A lone tyrosine stands out from the aliphatic, polar and mostly basic side chains of a largely helical site on small ribosomal subunit protein uS15, from Ureaplasma urealyticum serovar 10. The binder designed against it was a nanobody.

Target sequence: MAVSKQQKHDLTVKFGGSASNTGKTEVQVAILSAEIDSLTTHMIENKKDKASKRGLYKKVAQRKKLLSYLQRVDIERYRALIKELNLRG

Starting nanobody: QVQLVESGGGLVQAGGSLRLSCAASGSISGIIIMGWYRQAPGKERELVAAILLDGPVIYYADSVKGRFTISRDNAKNTVYLQMNSLKPEDTAVYYCAADDLAILKEYWGQGTQVTVSS

This is the structural model for those sequences.
């Protein structure tokens, strides 16, 4: 199902250093990653749900956009983030 | 157009190992998920393992957990299935599949035969 409020809070604290730092790129990527994981599980179980597939594509595209931005402006933060989240480089 | 080419199948004794490869080529920018299915004679095709190409493994069938490992090589656009501790029940044609979520289309390879002798 969807990523819970508690998961988002925990991710914001972990990647942003405080619960209020929701705009930090790493926080946004971490939350997107959790949402992507939830949607891929749902999609495996519900192959005919086109709305879920469209939602998954959009979140993956947004995560790629944020990661590309981070890579361009701060390669060391980018490398740390993809390692922490086990993402493709 | 996306082409998927499987390799690595063959005949192996029970307890042995094989590594399957699936190389993707063509217009692959929308490919988000790849995986392996298998079909034994007289049975329906079943999902064995799946991986999110920019993220983690997302599925293993219960019958293969702990024995099979799906992995990827992003530089080669290739997904692998390492099959260890093989059993005669693993005998099947193994198919690589890819989902292009941008256009909601699935692509399939030609299949590669895996035969496990007792």
């Amino acid at each position: 199902m969807a990523v819970s409020k508690q998961q988002k809070h925990d991710l914001t604290v972990k990647f942003g250093g405080s619960a209020s730092n929701t705009g930090k790129t790493e926080v946004q990527v971490a939350i997107l990653s959790a949402e992507i994981d939830s949607l891929t599980t749902h999609m495996i179980e519900n192959k005919k749900d086109k709305a879920s597939k469209r939602g998954l594509y959009k979140k993956v595209a947004q995560r790629k956009k944020l990661l590309s931005y981070l890579q361009r402006v701060d390669i060391e933060r980018y490398r740390a983030l993809i390692k922490e989240l086990n993402l493709r480089g | 157009q996306v082409q998927l080419v499987e390799s690595g199948g063959g005949l192996v004794q029970a307890g042995g190992s094989l590594r399957l490869s699936c190389a993707a080529s063509g217009s692959i920018s929308g490919i988000i998920i790849m995986g392996w299915y298998r079909q034994a004679p007289g049975k329906e095709r079943e999902l064995v393992a799946a991986i999110l190409l920019d993220g983690p493994v997302i599925y293993y069938a219960d019958s293969v957990k702990g024995r099979f490992t799906i992995s990827r090589d992003n530089a080669k656009n290739t997904v692998y299935l390492q099959m260890n501790s093989l059993k005669p029940e693993d005998t099947a044609v193994y198919y690589c599949a890819a989902d292009d979520l941008a256009i909601l289309k699935e692509y399939w390879g030609q299949g590669t035969q895996v035969t496990v002798s007792s």

Every structure here was computed, as was each verdict on whether binding rose, fell or held steady; nothing was measured. Numbering runs sequentially along each chain, without an antibody scheme.

At the start, the nanobody's CDR3 lay against that tyrosine, Y57, and the target's K50, K53 and L56. CDR1 met target M43 and V60, while CDR2 reached target T40, I44 and R63. Each candidate mutated the working design, the best nanobody up to that point.

## Candidate 1: D99E and A102R

In CDR3, D99 only grazed target M43, and A102 rested on target Y57. With both mutated, the modelled interface improved, and this became the working design. E99 packed against target K53 and formed a salt bridge with it, while R102 stayed on Y57. Glutamate's extra methylene plausibly brought the charge within reach of the lysine, although either mutation could have contributed.

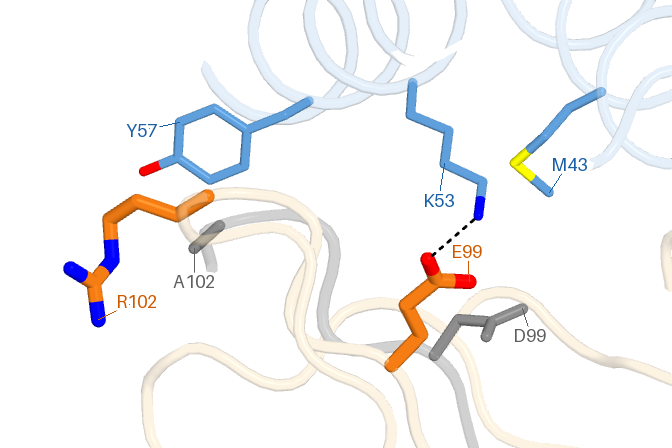
D99E and A102R beside target M43, K53 and Y57, with old side chains in gray, new ones in orange and target residues in blue. In every panel, a dashed line is a polar contact in that particular model; the discussion ignores those that don't recur across predictions.

## Candidate 2: D54N

D54 in CDR2 made a salt bridge with target R63 and a backbone hydrogen bond with target R88. Swapping it for asparagine was predicted to weaken binding sharply, and the mutation was dropped. No reliable pose emerged. Asparagine keeps aspartate's shape without its charge, so this arrangement probably depended on the salt bridge.

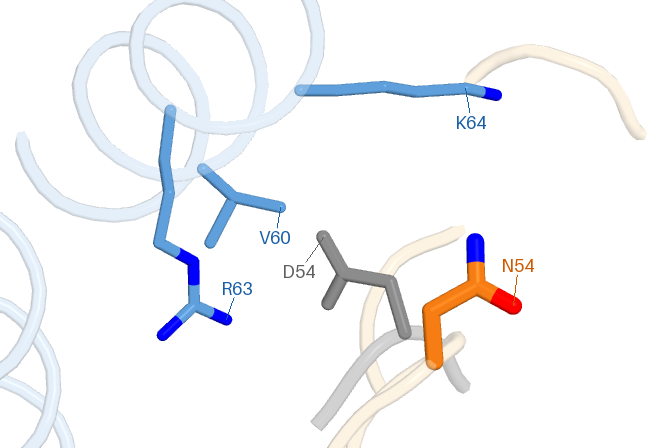
D54N with target V60, R63 and K64.

## Candidate 3: L52F and L101I

L52 in CDR2 brushed target I36, V60 and R63, while L101 in CDR3 packed against target K53, L56 and Y57. Together the mutations were computed to be highly unfavorable and were discarded. The nanobody could not be placed with confidence. Either the bulky ring or isoleucine's branch near the backbone might have spoiled the fit.

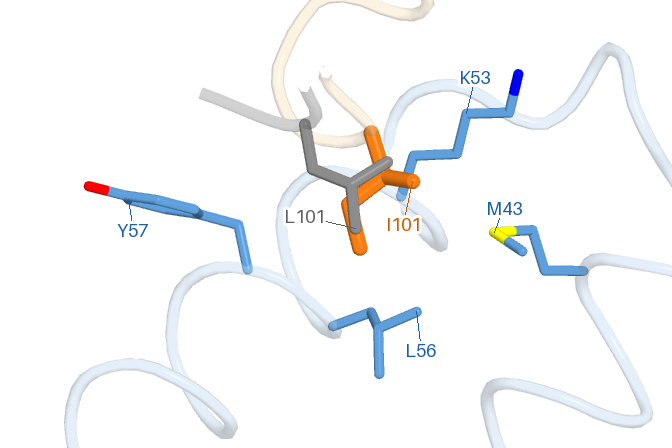
L101I, overlaid on the earlier pose, with target M43, K53, L56 and Y57.

## Candidate 4: D54S

Serine replaced the aspartate that paired with target R63 and bonded to the R88 backbone. The predicted effect was negative, so D54 stayed. S54 kept the backbone bond and hydrogen-bonded to R63, while binder G55 also bonded to R63 and L52 settled on target T40. These neutral contacts apparently could not replace the charge pair.

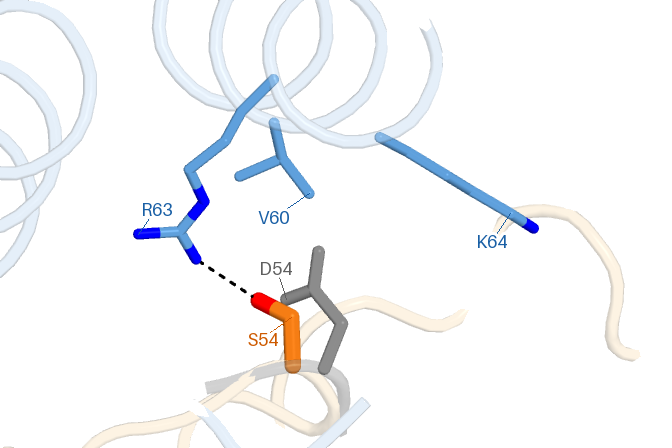
D54S near target V60, R63 and K64.

## Candidate 5: R102T and E106D

R102 lay on target Y57, and E106, also in CDR3, made glancing contact with target K47 and K53. Shortening both brought a large predicted loss, and neither mutation was kept. The model found no dependable binding mode. Threonine may suit the tyrosine poorly, but its effect could not be separated from that of E106D.

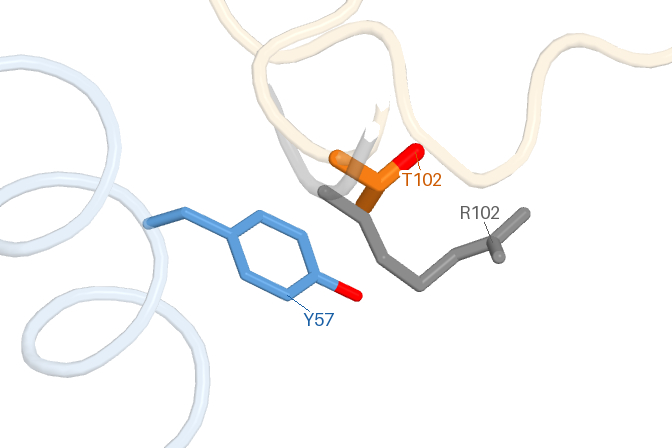
R102T opposite target Y57.

## Candidate 6: L52Q

L52 had only a light hold on target I36, V60 and R63. Glutamine was predicted to strengthen binding and entered the working design. Q52 hydrogen-bonded to target D37 and packed on T40, suggesting that an amide suited this polar patch better than a loosely fitted leucine.

The pose also shifted. Binder I31 and L53 engaged target R88, and binder I33 reached target I44. Binder I32 left target Y57, binder I58 left T40, and D54 gave up its salt bridge with R63.

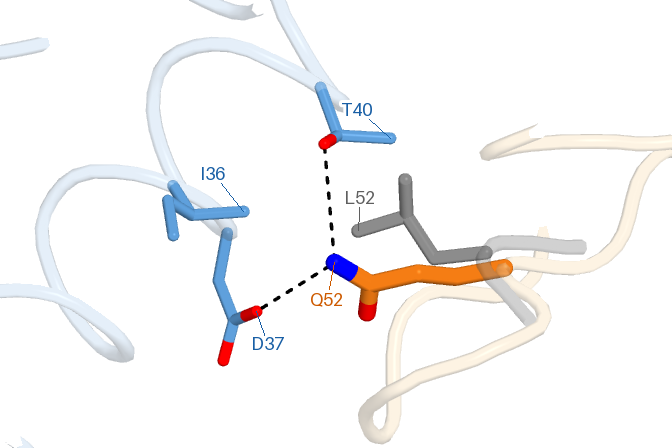
L52Q with target I36, D37 and T40, the earlier binder overlaid on the new pose.

## Candidate 7: G55I

G55 in CDR2 shared a backbone hydrogen bond with target N86. With isoleucine there, the modelled interface deteriorated badly, and glycine was retained. I55 packed on target I36 and L87, but the bonds from binder Q52 to D37 and from binder I31 to R88 disappeared. Binder R72 also came close to the like-charged R88. A branched side chain probably distorted a loop that relied on glycine's small size or flexibility.

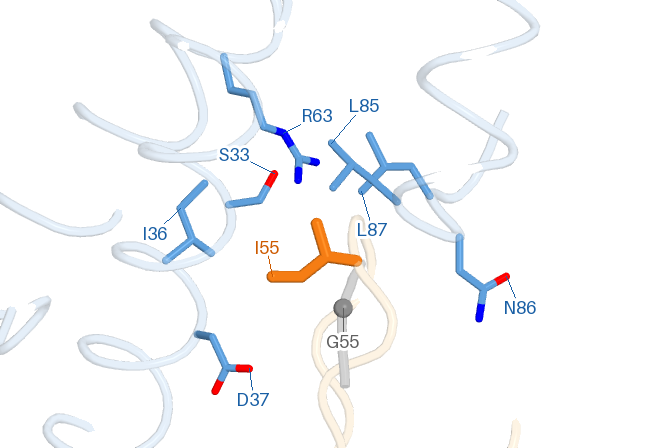
G55I among target I36, D37, R63, N86 and L87.

## Candidate 8: D54N

In the shifted pose, D54 packed on target R88, bonded to its backbone and formed a salt bridge with it. Asparagine gave a predicted gain and was carried forward. N54 still packed on R88 and hydrogen-bonded to the backbone of R88 and G89, while its own backbone bonded to target R63. Binder I31 and L53 let go of R88, and G55 of N86.

The same mutation had been strongly disfavored in candidate 2. The position now faced the target's tail, where an amide able to both donate and accept hydrogen bonds may have been worth more than a charge.

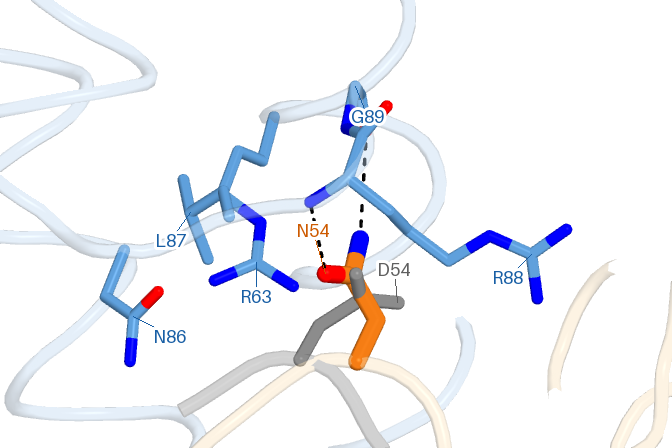
D54N beside target R63, L87, R88 and G89.

## Candidate 9: P56L

P56 in CDR2 rested against target D37. The predicted effect of leucine was strongly negative, and proline stayed. No trustworthy complex was obtained. Proline's ring may have held the loop in shape, and a larger hydrophobic group would be an awkward neighbor for a carboxylate.

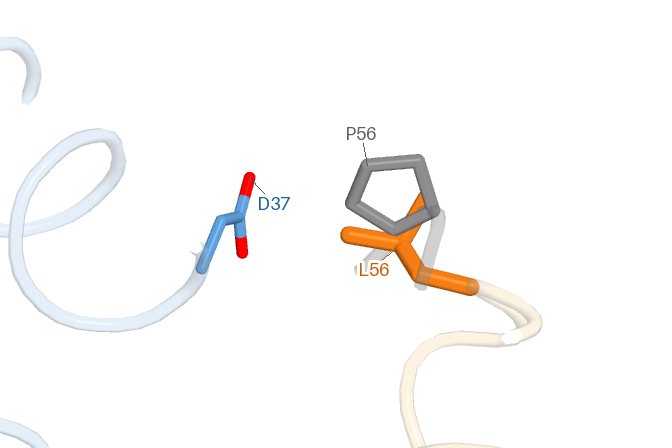
P56L, superimposed on the earlier pose, next to target D37.

## Candidate 10: I33A and G55T

I33 in CDR1 packed on target T40 and M43, whereas G55 no longer had a steady partner. This pair was predicted to weaken binding greatly and was set aside. The pose became uncertain. Alanine would remove hydrophobic surface, and threonine would put another branched residue at position 55, so either could have been responsible.

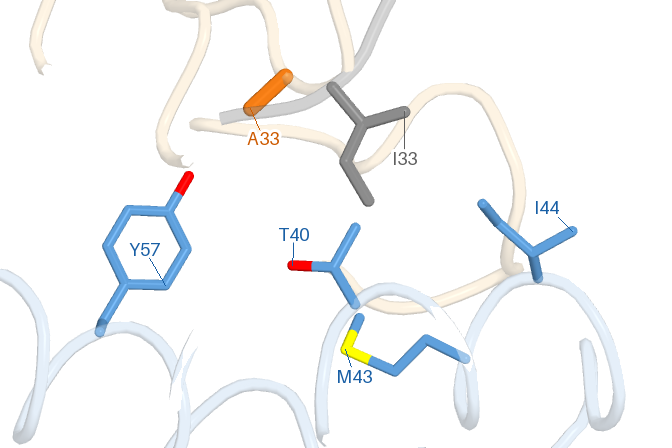
I33A facing target T40, M43, I44 and Y57.

## Candidate 11: I33V

Valine trimmed one carbon from the isoleucine lying on target T40 and M43. The mutation was computed to be favorable and joined the working design. V33 packed on target M43 and I44, and binder framework residue N74 gained a backbone hydrogen bond with target R88. The smaller branch perhaps let the nanobody sit more snugly while preserving hydrophobic contact.

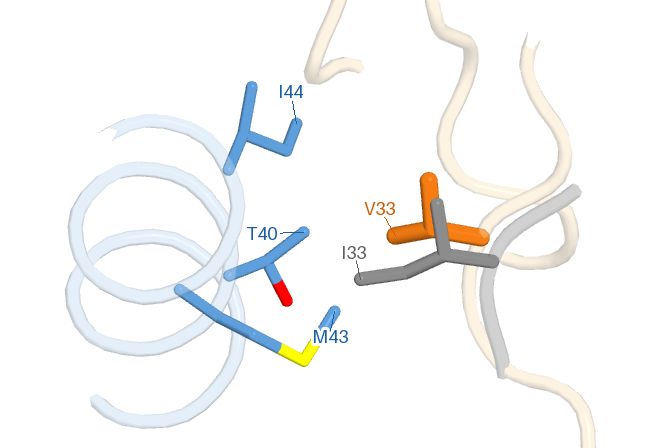
I33V against target T40, M43 and I44.

## Candidate 12: N54D and E99D

N54 packed on target L87 and R88 and bonded to the R88 backbone, while E99 paired with target K53. Restoring both aspartates produced a predicted loss, so the working design stood. D54 kept those contacts and added a salt bridge with R88, and D99 switched to target K47. Binder N74 lost its bond to R88, and binder L104 left target K50. The new charge pairs seemingly did not make up for the contacts surrendered, though neither mutation was isolated here.

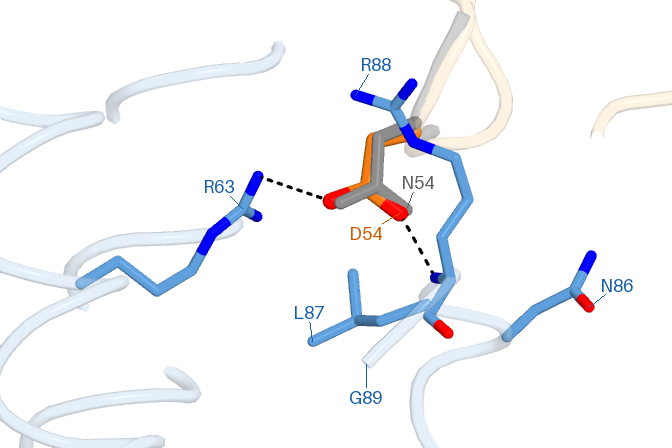
N54D with target R63, L87, R88 and G89.

## Candidate 13: L101G

L101 nestled among target M43, K53, L56 and Y57. Without its side chain the modelled interface deteriorated, and leucine was kept. G101 scarcely reached Y57. Binder I32 and E99 picked up packing on M43, and I32 on L56, but the N74 bond to target R88 and the L104 contact with target K50 were lost. The neighbors probably filled the vacancy only in part.

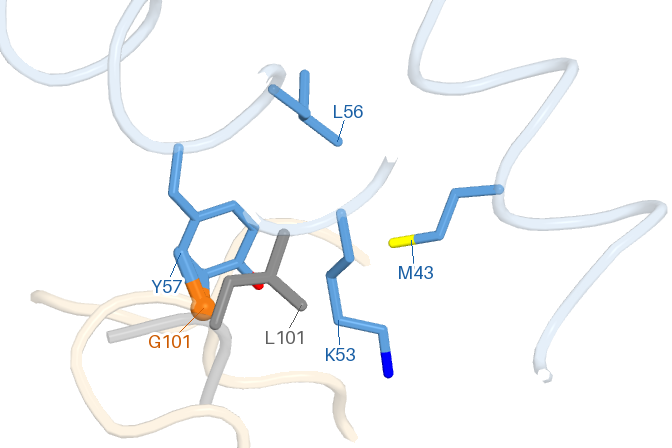
L101G amid target M43, K53, L56 and Y57.

## Candidate 14: Q52T and L101M

Q52 bonded to target D37 and packed on T40, while L101 occupied the patch formed by target M43, K53, L56 and Y57. The combination was computed to be very unfavorable and was not adopted. T52 kept T40 but lost D37, presumably being too short. M101 lost L56, which binder I32 took up. Either the missing bond or the altered packing could explain the result.

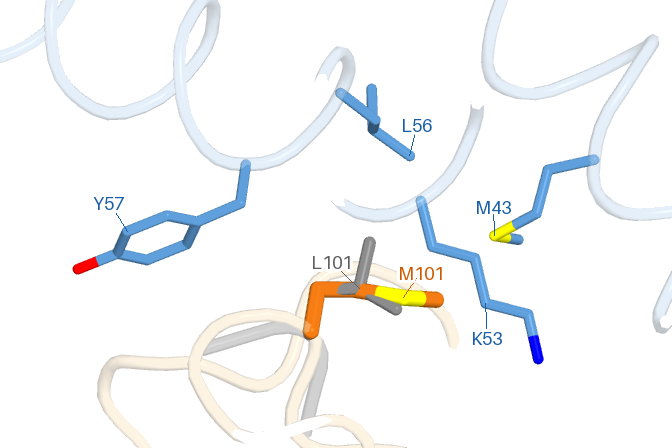
L101M surrounded by target M43, K53, L56 and Y57.

## Candidate 15: N54S

N54 lay against target L87 and R88, bonding to the latter's backbone. Serine was predicted to weaken binding, so asparagine remained. S54 preserved the R88 contacts but no longer packed on L87, suggesting that it was too small to cover this part of the tail.

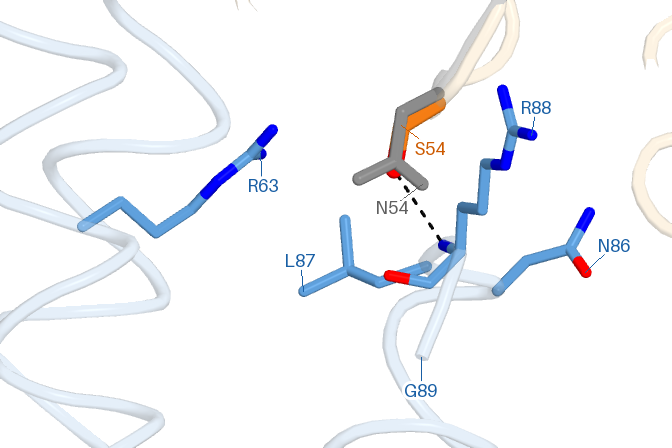
N54S alongside target R63, L87, R88 and G89.

## Candidate 16: E106W

E106 had no lasting contact with the target. Tryptophan left predicted binding essentially unchanged and was not taken forward. W106 merely skimmed target K53. Binder Y37 lost its hydrogen bond to target K47, and binder A50 and L104 lost their packing on target I44 and R54, respectively. The contacts do not explain why this cost so little.

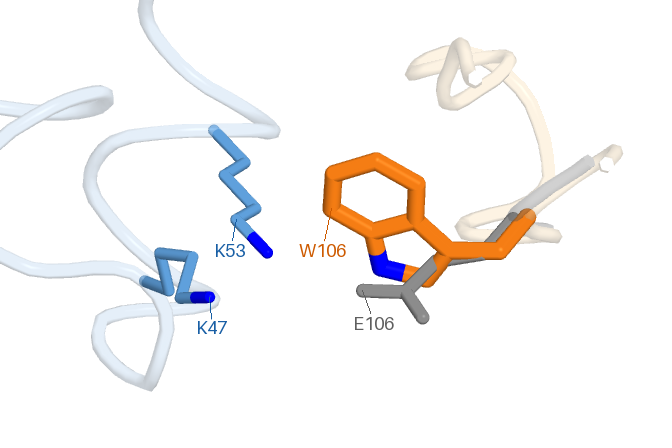
E106W near target K47 and K53.

## Candidate 17: N54D and R102A

N54 contacted target L87 and R88, and R102 lay on target Y57. Returning both to their starting identities had a negative predicted effect, and the working design was retained. D54 formed a salt bridge with R88 but left L87, while A102 still touched Y57. Binder I31 and L53 regained R88, but N74 lost its bond there and L104 left target K50. Candidate 8 suggests that aspartate bore some of the cost, leaving arginine's own contribution unresolved.

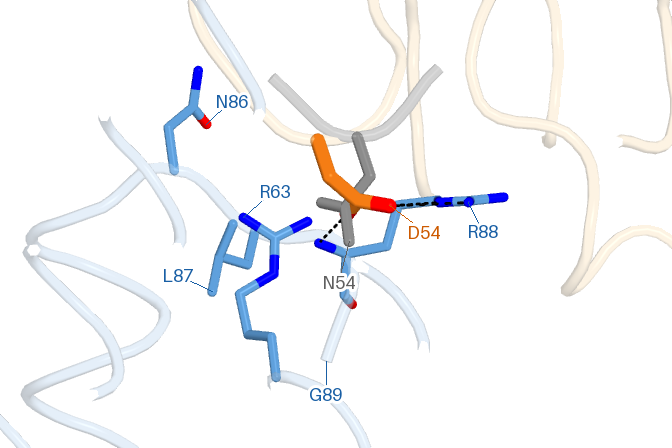
N54D next to target R63, L87, R88 and G89.

## The resulting design

The best design overall was candidate 11, carrying I33V, L52Q, D54N, D99E and A102R. Its interface was modelled with confidence and was predicted to be far better than the starting one.

Final nanobody: QVQLVESGGGLVQAGGSLRLSCAASGSISGIIVMGWYRQAPGKERELVAAIQLNGPVIYYADSVKGRFTISRDNAKNTVYLQMNSLKPEDTAVYYCAAEDLRILKEYWGQGTQVTVSS

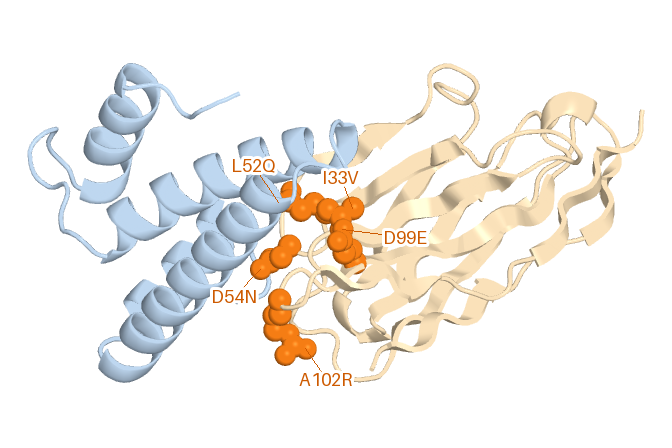
The whole final complex, with the target in pale blue, the binder in pale orange and side chains that differ from the start as orange spheres.

## What the target wants

The predictions favor a hydrophobic center, with leucine at binder position 101 against target M43, K53, L56 and Y57, and valine at 33 on target M43 and I44. Binder I32 on target V60, A50 and Y59 on target I44, and L104 along target K50, K53 and R54 completed the packing, though these positions were never varied. Glutamate at 99, pairing with target K53, and arginine at 102, on Y57, were favored as a pair.

In CDR2 the predictions favor amides: glutamine at 52 to reach target D37 and, with that glutamine present, asparagine at 54 against target L87 and R88. The framework added hydrogen bonds from Y37 to target K47 and from N74 and N77 to target R88.

They argue against branched side chains at binder position 55, leucine in place of P56, serine at 54 and stripping the side chain from 101. Bulk at 106 offered no benefit. Although the site is basic, an acid at 54 was preferred only while it paired with target R63, so that choice should be revisited whenever the pose moves.